Shaping a minibinder for a nuclear transport factor 2 family protein

The target, from Planctomycetota, possibly one domain of a longer protein: MTTVEIEEFAEILIQHARDPAVCASDMLFKSRGPTGKRWRASALGGSPEAFAKAIVPDIVDRVMFYLLHAIDDGLLKLSFTASNGKTVDLATETDGLAGWYMGSEGWRASYAKERFVDDFADLK

The 65-residue starting binder: DIEKDIKKAEKRYEERIKIAKENGADEETYESIKKNTKGELLHYYDSSDKDKEEIIKKIKEVLKI

Co-folded model of the target and the binder:
């Protein structure tokens, strides 16, 4: 059983995280940036399974990016209670969750253990 | 729409720099805002009609680096 409040939360997840991530991922197939170029090269060079595995992390990252962005924009007013017992408001305690997630010097670079390609790693 | 997202991110950066100046923020705070904004903009530009060199040039222009 869900409340109207949970349904609002669900609508935000779908409309502001899930669907924008699908749209942005679809745009990568035609975009001129380095991720789109890598996708098209992978499609030419391997099996359908190899191609699918190459793009999965990028699609996951778009979902994460837009979810964090919805928090950054205040659409999801969320707090996090860390293991030390302290609670922080996710929207106001950082410079921006989405930017820290997606940046070359960000959380994927620091913590990811599964396939991650930084298409901007050589940007100085 | 990616173009609207780009404009919002650029405007947000300018507002955050303005607030940081008004508050007398230290250099570490400015660098944090720049690194965060760079990550956000790289994502949006990567999904746009820009190639890698155009993206790098635009990032440097927006962040004044």

The binder lays its second helix across a largely helical site. There the target offers aromatic and greasy side chains (Phe65, Tyr66, Trp100, Met102, Phe120, Leu123), charges such as Arg62 and Asp95, and exposed backbone from Ser31 to Thr35. Nothing here is measured in a lab: structures and outcomes alike come from a prediction model. Every swap is in the binder, and each design is compared with the incumbent, the best so far.

Is a design with glycine in place of Lys38, serine in place of Asp46 and asparagine in place of Ser48 predicted to bind more strongly? No, it appears far weaker, and the model cannot place it reliably. In the incumbent, Lys38 rests on target Leu123, while Asp46 pairs with target Arg62 and hydrogen-bonds to target Thr35. Serine cannot supply that charge, a plausible cause, though the swaps cannot be separated.

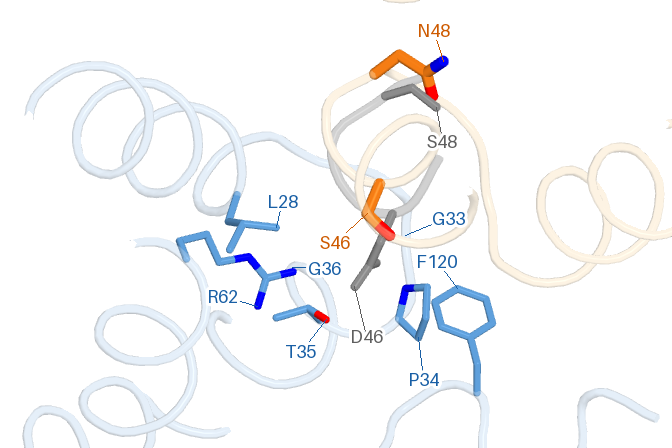
Serine in place of Asp46 and asparagine in place of Ser48 near target Thr35 and Arg62, with old side chains gray, new ones orange and target residues blue. Throughout, dashed lines are the polar contacts of just the one model drawn; a bond that most other predictions lack is treated as absent in the text.

Do tyrosine in place of Lys38, proline in place of Asp46 and glutamine in place of Lys50 weaken the predicted interaction? Yes, severely, again leaving no trustworthy pose. Proline removes the same acid and may also distort the helix.

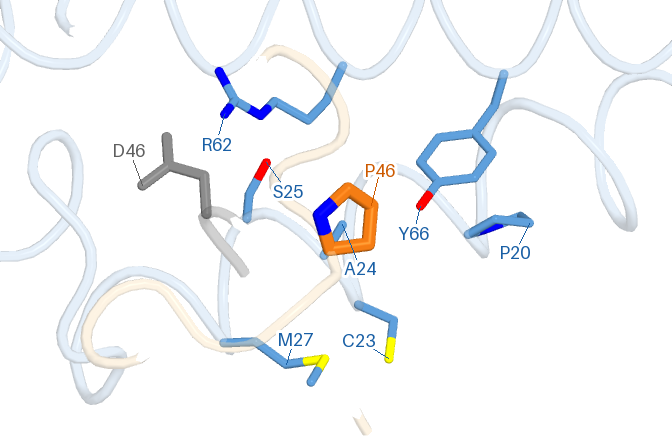
Proline in place of Asp46, laid onto the incumbent's pose, near target Ala24, Arg62 and Tyr66.

Is it better, worse or a tie with valine in place of Ile2, isoleucine in place of Glu40 and valine in place of Ile55? Worse, the model says. Val2 hardly reaches target Met27, where isoleucine packed, though Val55 still meets target Phe120. Ile40 keeps target Phe65 and adds Gly99, but cannot hydrogen-bond to target His69. Either loss could contribute.

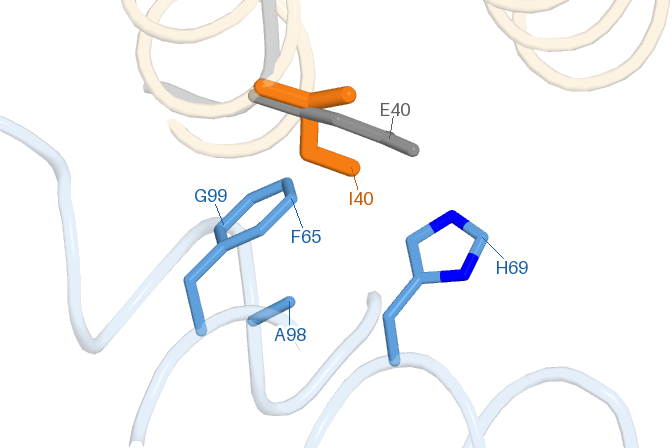
Isoleucine in place of Glu40 beside target Phe65, His69 and Gly99.

Phenylalanine in place of His43 and tyrosine in place of Lys50: keep or toss? Either, as predicted binding is unaffected, so the incumbent stays. Phe43 lies against the same target residues, Arg62, Phe65, Tyr66 and Met102, without histidine's hydrogen bond to Tyr66. Position 50 holds target Gly33 through its backbone, which tyrosine does equally well.

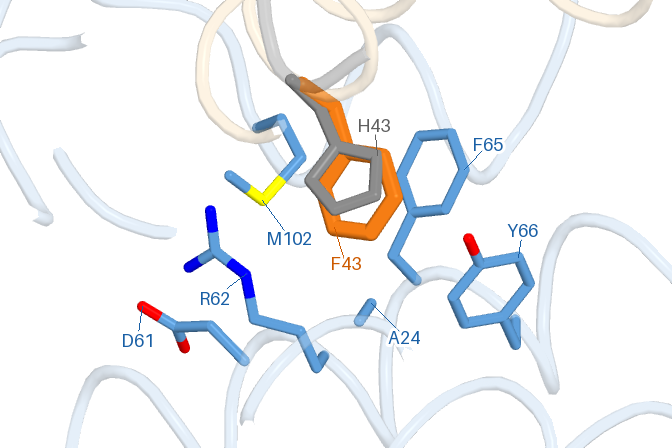
Phenylalanine in place of His43 among target Arg62, Phe65, Tyr66 and Met102.

Should phenylalanine in place of Ser32 and isoleucine in place of His43 give stronger modelled binding? No, it appears weaker. Phe32 trades a hydrogen bond to target Asp95 for packing there and on target Trp100. Ile43 loses target Arg62 and Tyr66, suggesting that a branched chain fills this pocket less well than a flat ring.

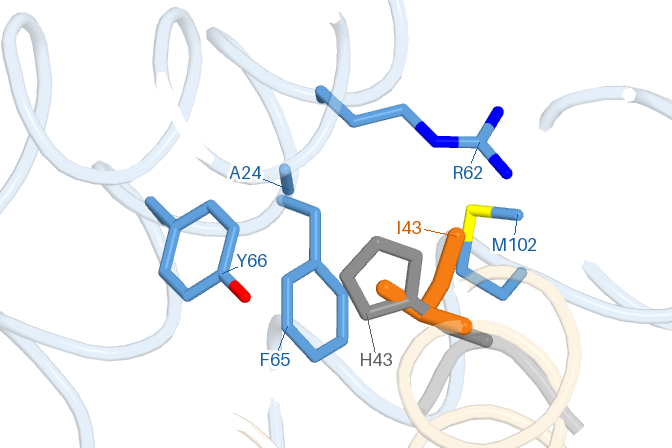
Isoleucine in place of His43, with target Arg62, Phe65, Tyr66 and Met102.

Do threonine in place of Asn36 and proline in place of Glu40 loosen the computed interaction? Yes, drastically, and no dependable pose emerges. Asn36 nestled against target Asp95, Gly96, Gly99 and Trp100, bonding to the backbone of Gly96. Threonine may not reach as far, and a mid-helix proline probably disrupts the main binding helix.

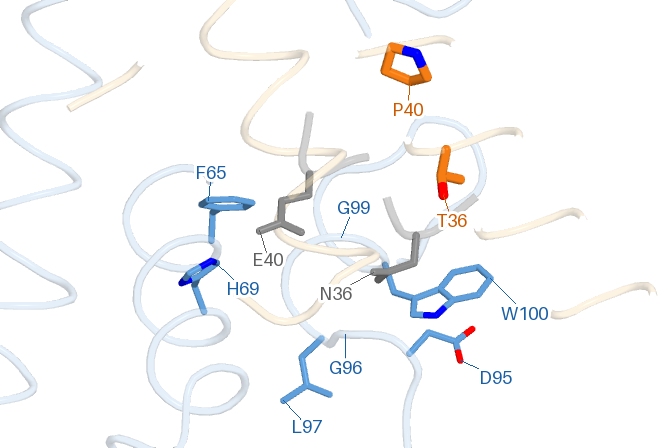
Threonine in place of Asn36 and proline in place of Glu40, laid onto the incumbent's pose, near target Phe65, Gly96 and Trp100.

Better, worse or tie: where do arginine in place of Asn36 and alanine in place of Asp46 land? Worse, by prediction. Arg36 gains a salt bridge to target Asp95 but loses the bond to target Gly96. Ala46 keeps only its backbone bond to target Ser31. One new charge pair apparently cannot repay those losses.

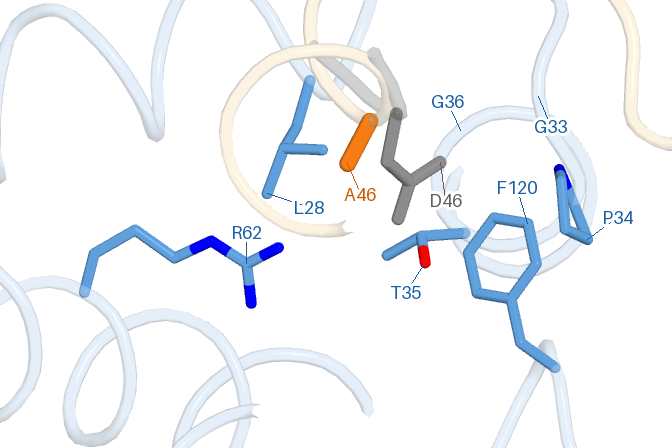
Alanine in place of Asp46 near target Thr35, Arg62 and Phe120.

Are tyrosine in place of Leu42 and arginine in place of Lys50 worth keeping? It makes little difference to predicted binding, and the incumbent stands. Tyr42 covers target Phe120 and Leu123 as leucine did, and Arg50 retains the backbone bond to target Gly33.

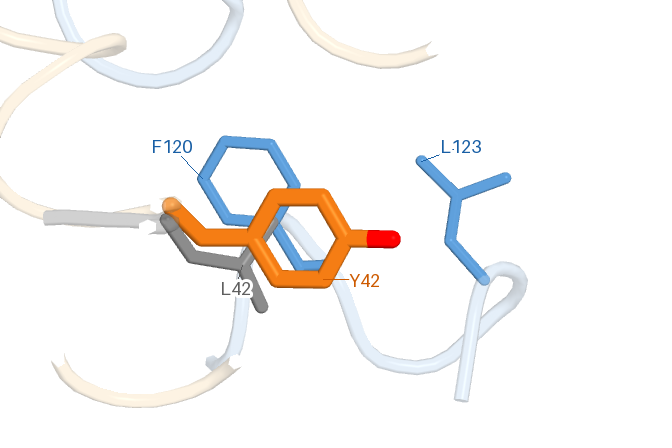
Tyrosine in place of Leu42 against target Phe120 and Leu123.

Are isoleucine in place of Leu42, phenylalanine in place of His43 and asparagine in place of Ser47 expected to strengthen binding? Yes, it appears stronger, and all three carry forward in a new incumbent. Where serine only grazed the target, Asn47 hydrogen-bonds to the backbone of target Ala24 and packs on Leu28. Phe43 fills the same pocket as histidine, and Ile42 keeps target Phe120 but leaves Leu123. Since Phe43 earlier featured in a tie, Asn47 is a tempting explanation, though it is never tested alone.

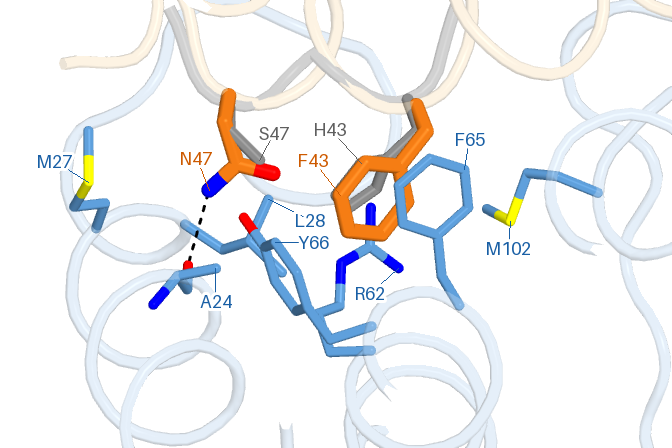
Phenylalanine in place of His43 and asparagine in place of Ser47, with target Ala24, Leu28, Phe65 and Tyr66.

Do glutamate in place of Lys38 and serine in place of Asp49 weaken the modelled interaction? No, it tightens, and this pair joins the incumbent. Lysine formed a salt bridge with target Glu105; glutamate instead hydrogen-bonds to both the backbone and side chain of target Ser104, still resting on Leu123. Ser49 gives up a backbone bond to target Arg32. The Ser104 bonds may explain the gain, but binder Ser32 and Arg12 also make new contacts.

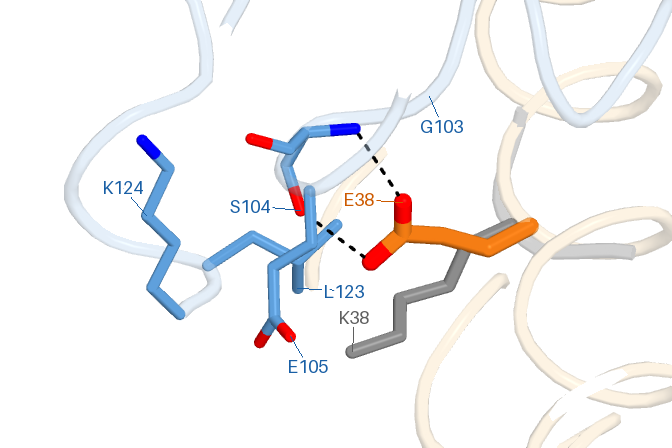
Glutamate in place of Lys38 near target Ser104, Glu105 and Leu123.

Do arginine in place of Lys8, alanine in place of Ser49 and methionine in place of Lys52 rate better, worse or tied? Worse, as computed. Arg8 drops the salt bridge to target Asp73, and position 49 remains marginal. Met52 packs on target Pro34 and Phe120 but forfeits the bonds to target Asp119 and Asp122. These acidic edges seem to suit the lysines.

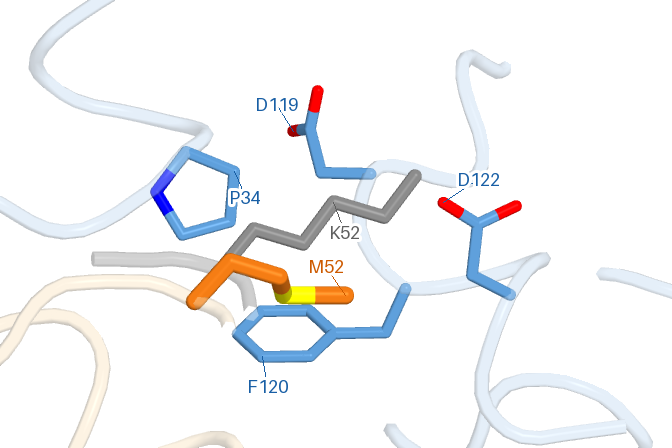
Methionine in place of Lys52 among target Pro34, Asp119, Phe120 and Asp122.

Keep or toss phenylalanine in place of Asp46, glycine in place of Lys50 and alanine in place of Lys60? Toss; predicted binding worsens sharply. Phe46 adds packing on target Asp119, Phe120 and Leu123 but abandons Thr35 and Arg62, and bulk seems a poor substitute for those polar bonds. Gly50 also loses the bond to target Gly33, and Ala60 leaves target Leu123.

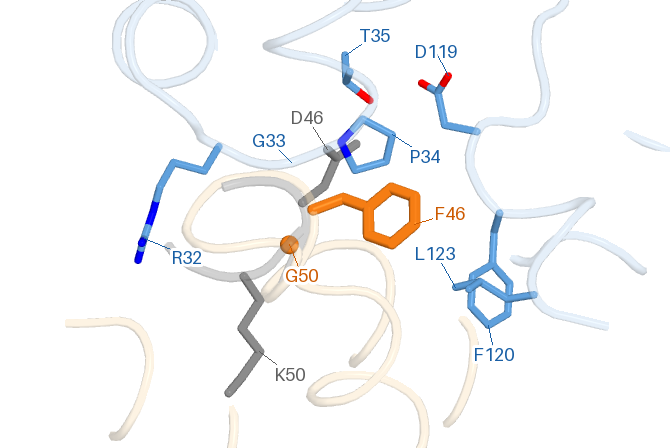
Phenylalanine in place of Asp46 and glycine in place of Lys50 near target Gly33, Thr35 and Phe120.

Does the model predict stronger binding with aspartate in place of Glu38, histidine in place of Phe43 and proline in place of Lys50? No, much weaker. Asp38 and Pro50 preserve their predecessors' contacts, and His43 trades target Arg62 for a bond to Tyr66. Binder Ser32 loses contacts with target Asp95 and Trp100, but these changes do not readily explain so large a fall.

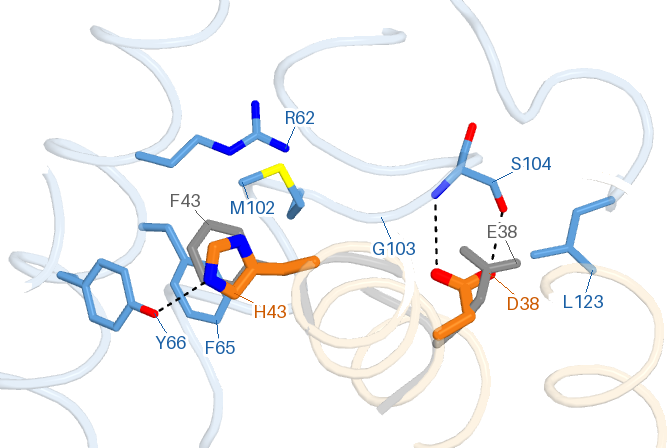
Histidine in place of Phe43 and aspartate in place of Glu38, with target Arg62, Tyr66 and Ser104.

Do leucine in place of Glu40 and tyrosine in place of Lys60 weaken the predicted interaction? Yes, they do. The direct contacts look favorable: Leu40 keeps target Phe65, adds Ala98 and Gly99, and removes an acid near Asp72, while Tyr60 keeps target Leu123 and bonds to the Lys124 backbone. However, binder Asn36 loses target Trp100, so the cost may be indirect.

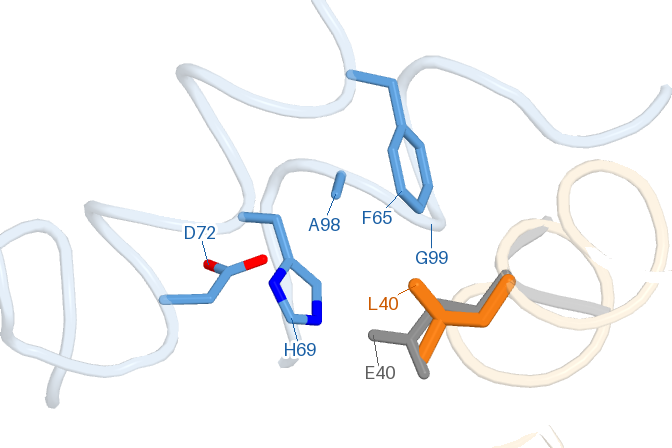
Leucine in place of Glu40 near target Phe65, Asp72, Ala98 and Gly99.

Which fits arginine in place of Glu38, leucine in place of Phe43 and alanine in place of Ser49: better, worse or tie? Worse, by a wide predicted margin. Arg38 exchanges the bonds to target Ser104 for a salt bridge to Glu105. Leu43 touches the same residues as the ring, and Ala49 gains a backbone bond to target Arg32. Binder Ser32 again slips from target Trp100, perhaps signalling a shifted helix.

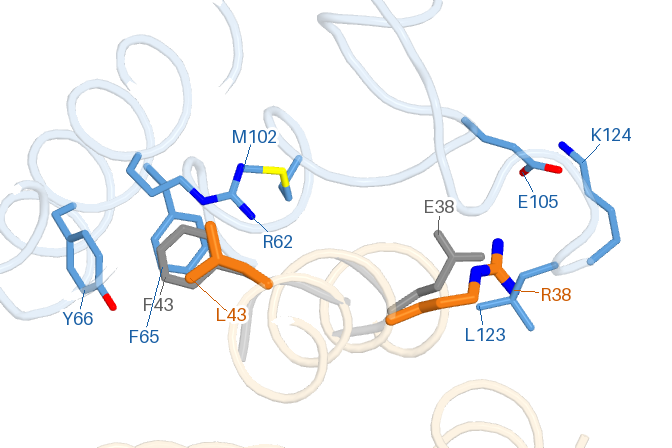
Leucine in place of Phe43 and arginine in place of Glu38, with target Phe65, Tyr66 and Glu105.

Lysine in place of Arg16, methionine in place of Lys35 and tyrosine in place of Lys50: keep or toss? Either; modelled binding is comparable, and the incumbent remains. Lys16 and Tyr50 preserve the bonds to the target backbone at Asp95 and Gly33. Met35 still packs on target Trp100 and Glu105, so the lost salt bridge to Glu105 looks dispensable.

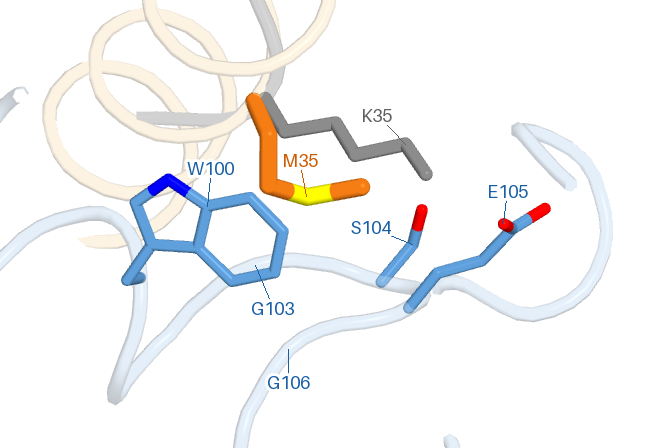
Methionine in place of Lys35 beside target Trp100 and Glu105.

The best design carries Glu38, Ile42, Phe43, Asn47 and Ser49, and is predicted to bind far better than the start, with a confidently modelled interface: DIEKDIKKAEKRYEERIKIAKENGADEETYESIKKNTEGELIFYYDNSSKDKEEIIKKIKEVLKI

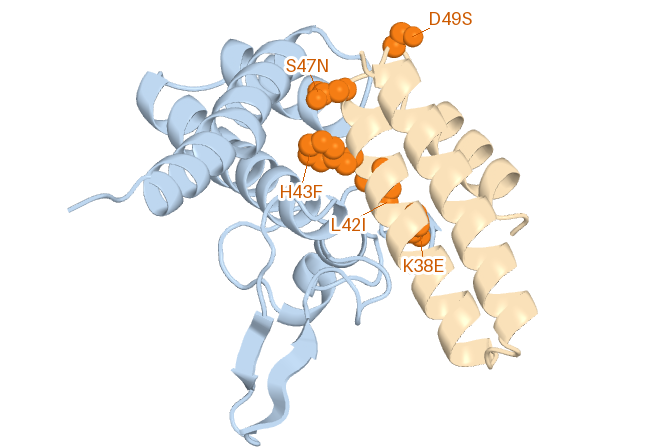
The final complex, target pale blue and binder pale orange, with side chains that differ from the start as orange spheres.

With the caution that no swap is tested alone, the predictions favor a second helix that combines packing with well-placed polar groups. Binder Asp46 should face target Thr35 and Arg62, as every design replacing it fares worse. Position 43 suits a flat ring, phenylalanine in the best design, against target Phe65, Tyr66 and Met102. Binder Ser32 and Asn36 suit the surface from target Asp95 to Trp100, Glu38 suits target Ser104, and Asn47 reaches the backbone of target Ala24. Position 42 takes varied hydrophobic side chains over target Phe120, while lysines at 8 and 52 meet target acids. Position 50 binds through its backbone and tolerates tyrosine or arginine. The predictions discourage proline in the binding helix, glycine or proline at 50, and trading the polar side chains at 32, 40, 46 or 52 for extra greasy contact.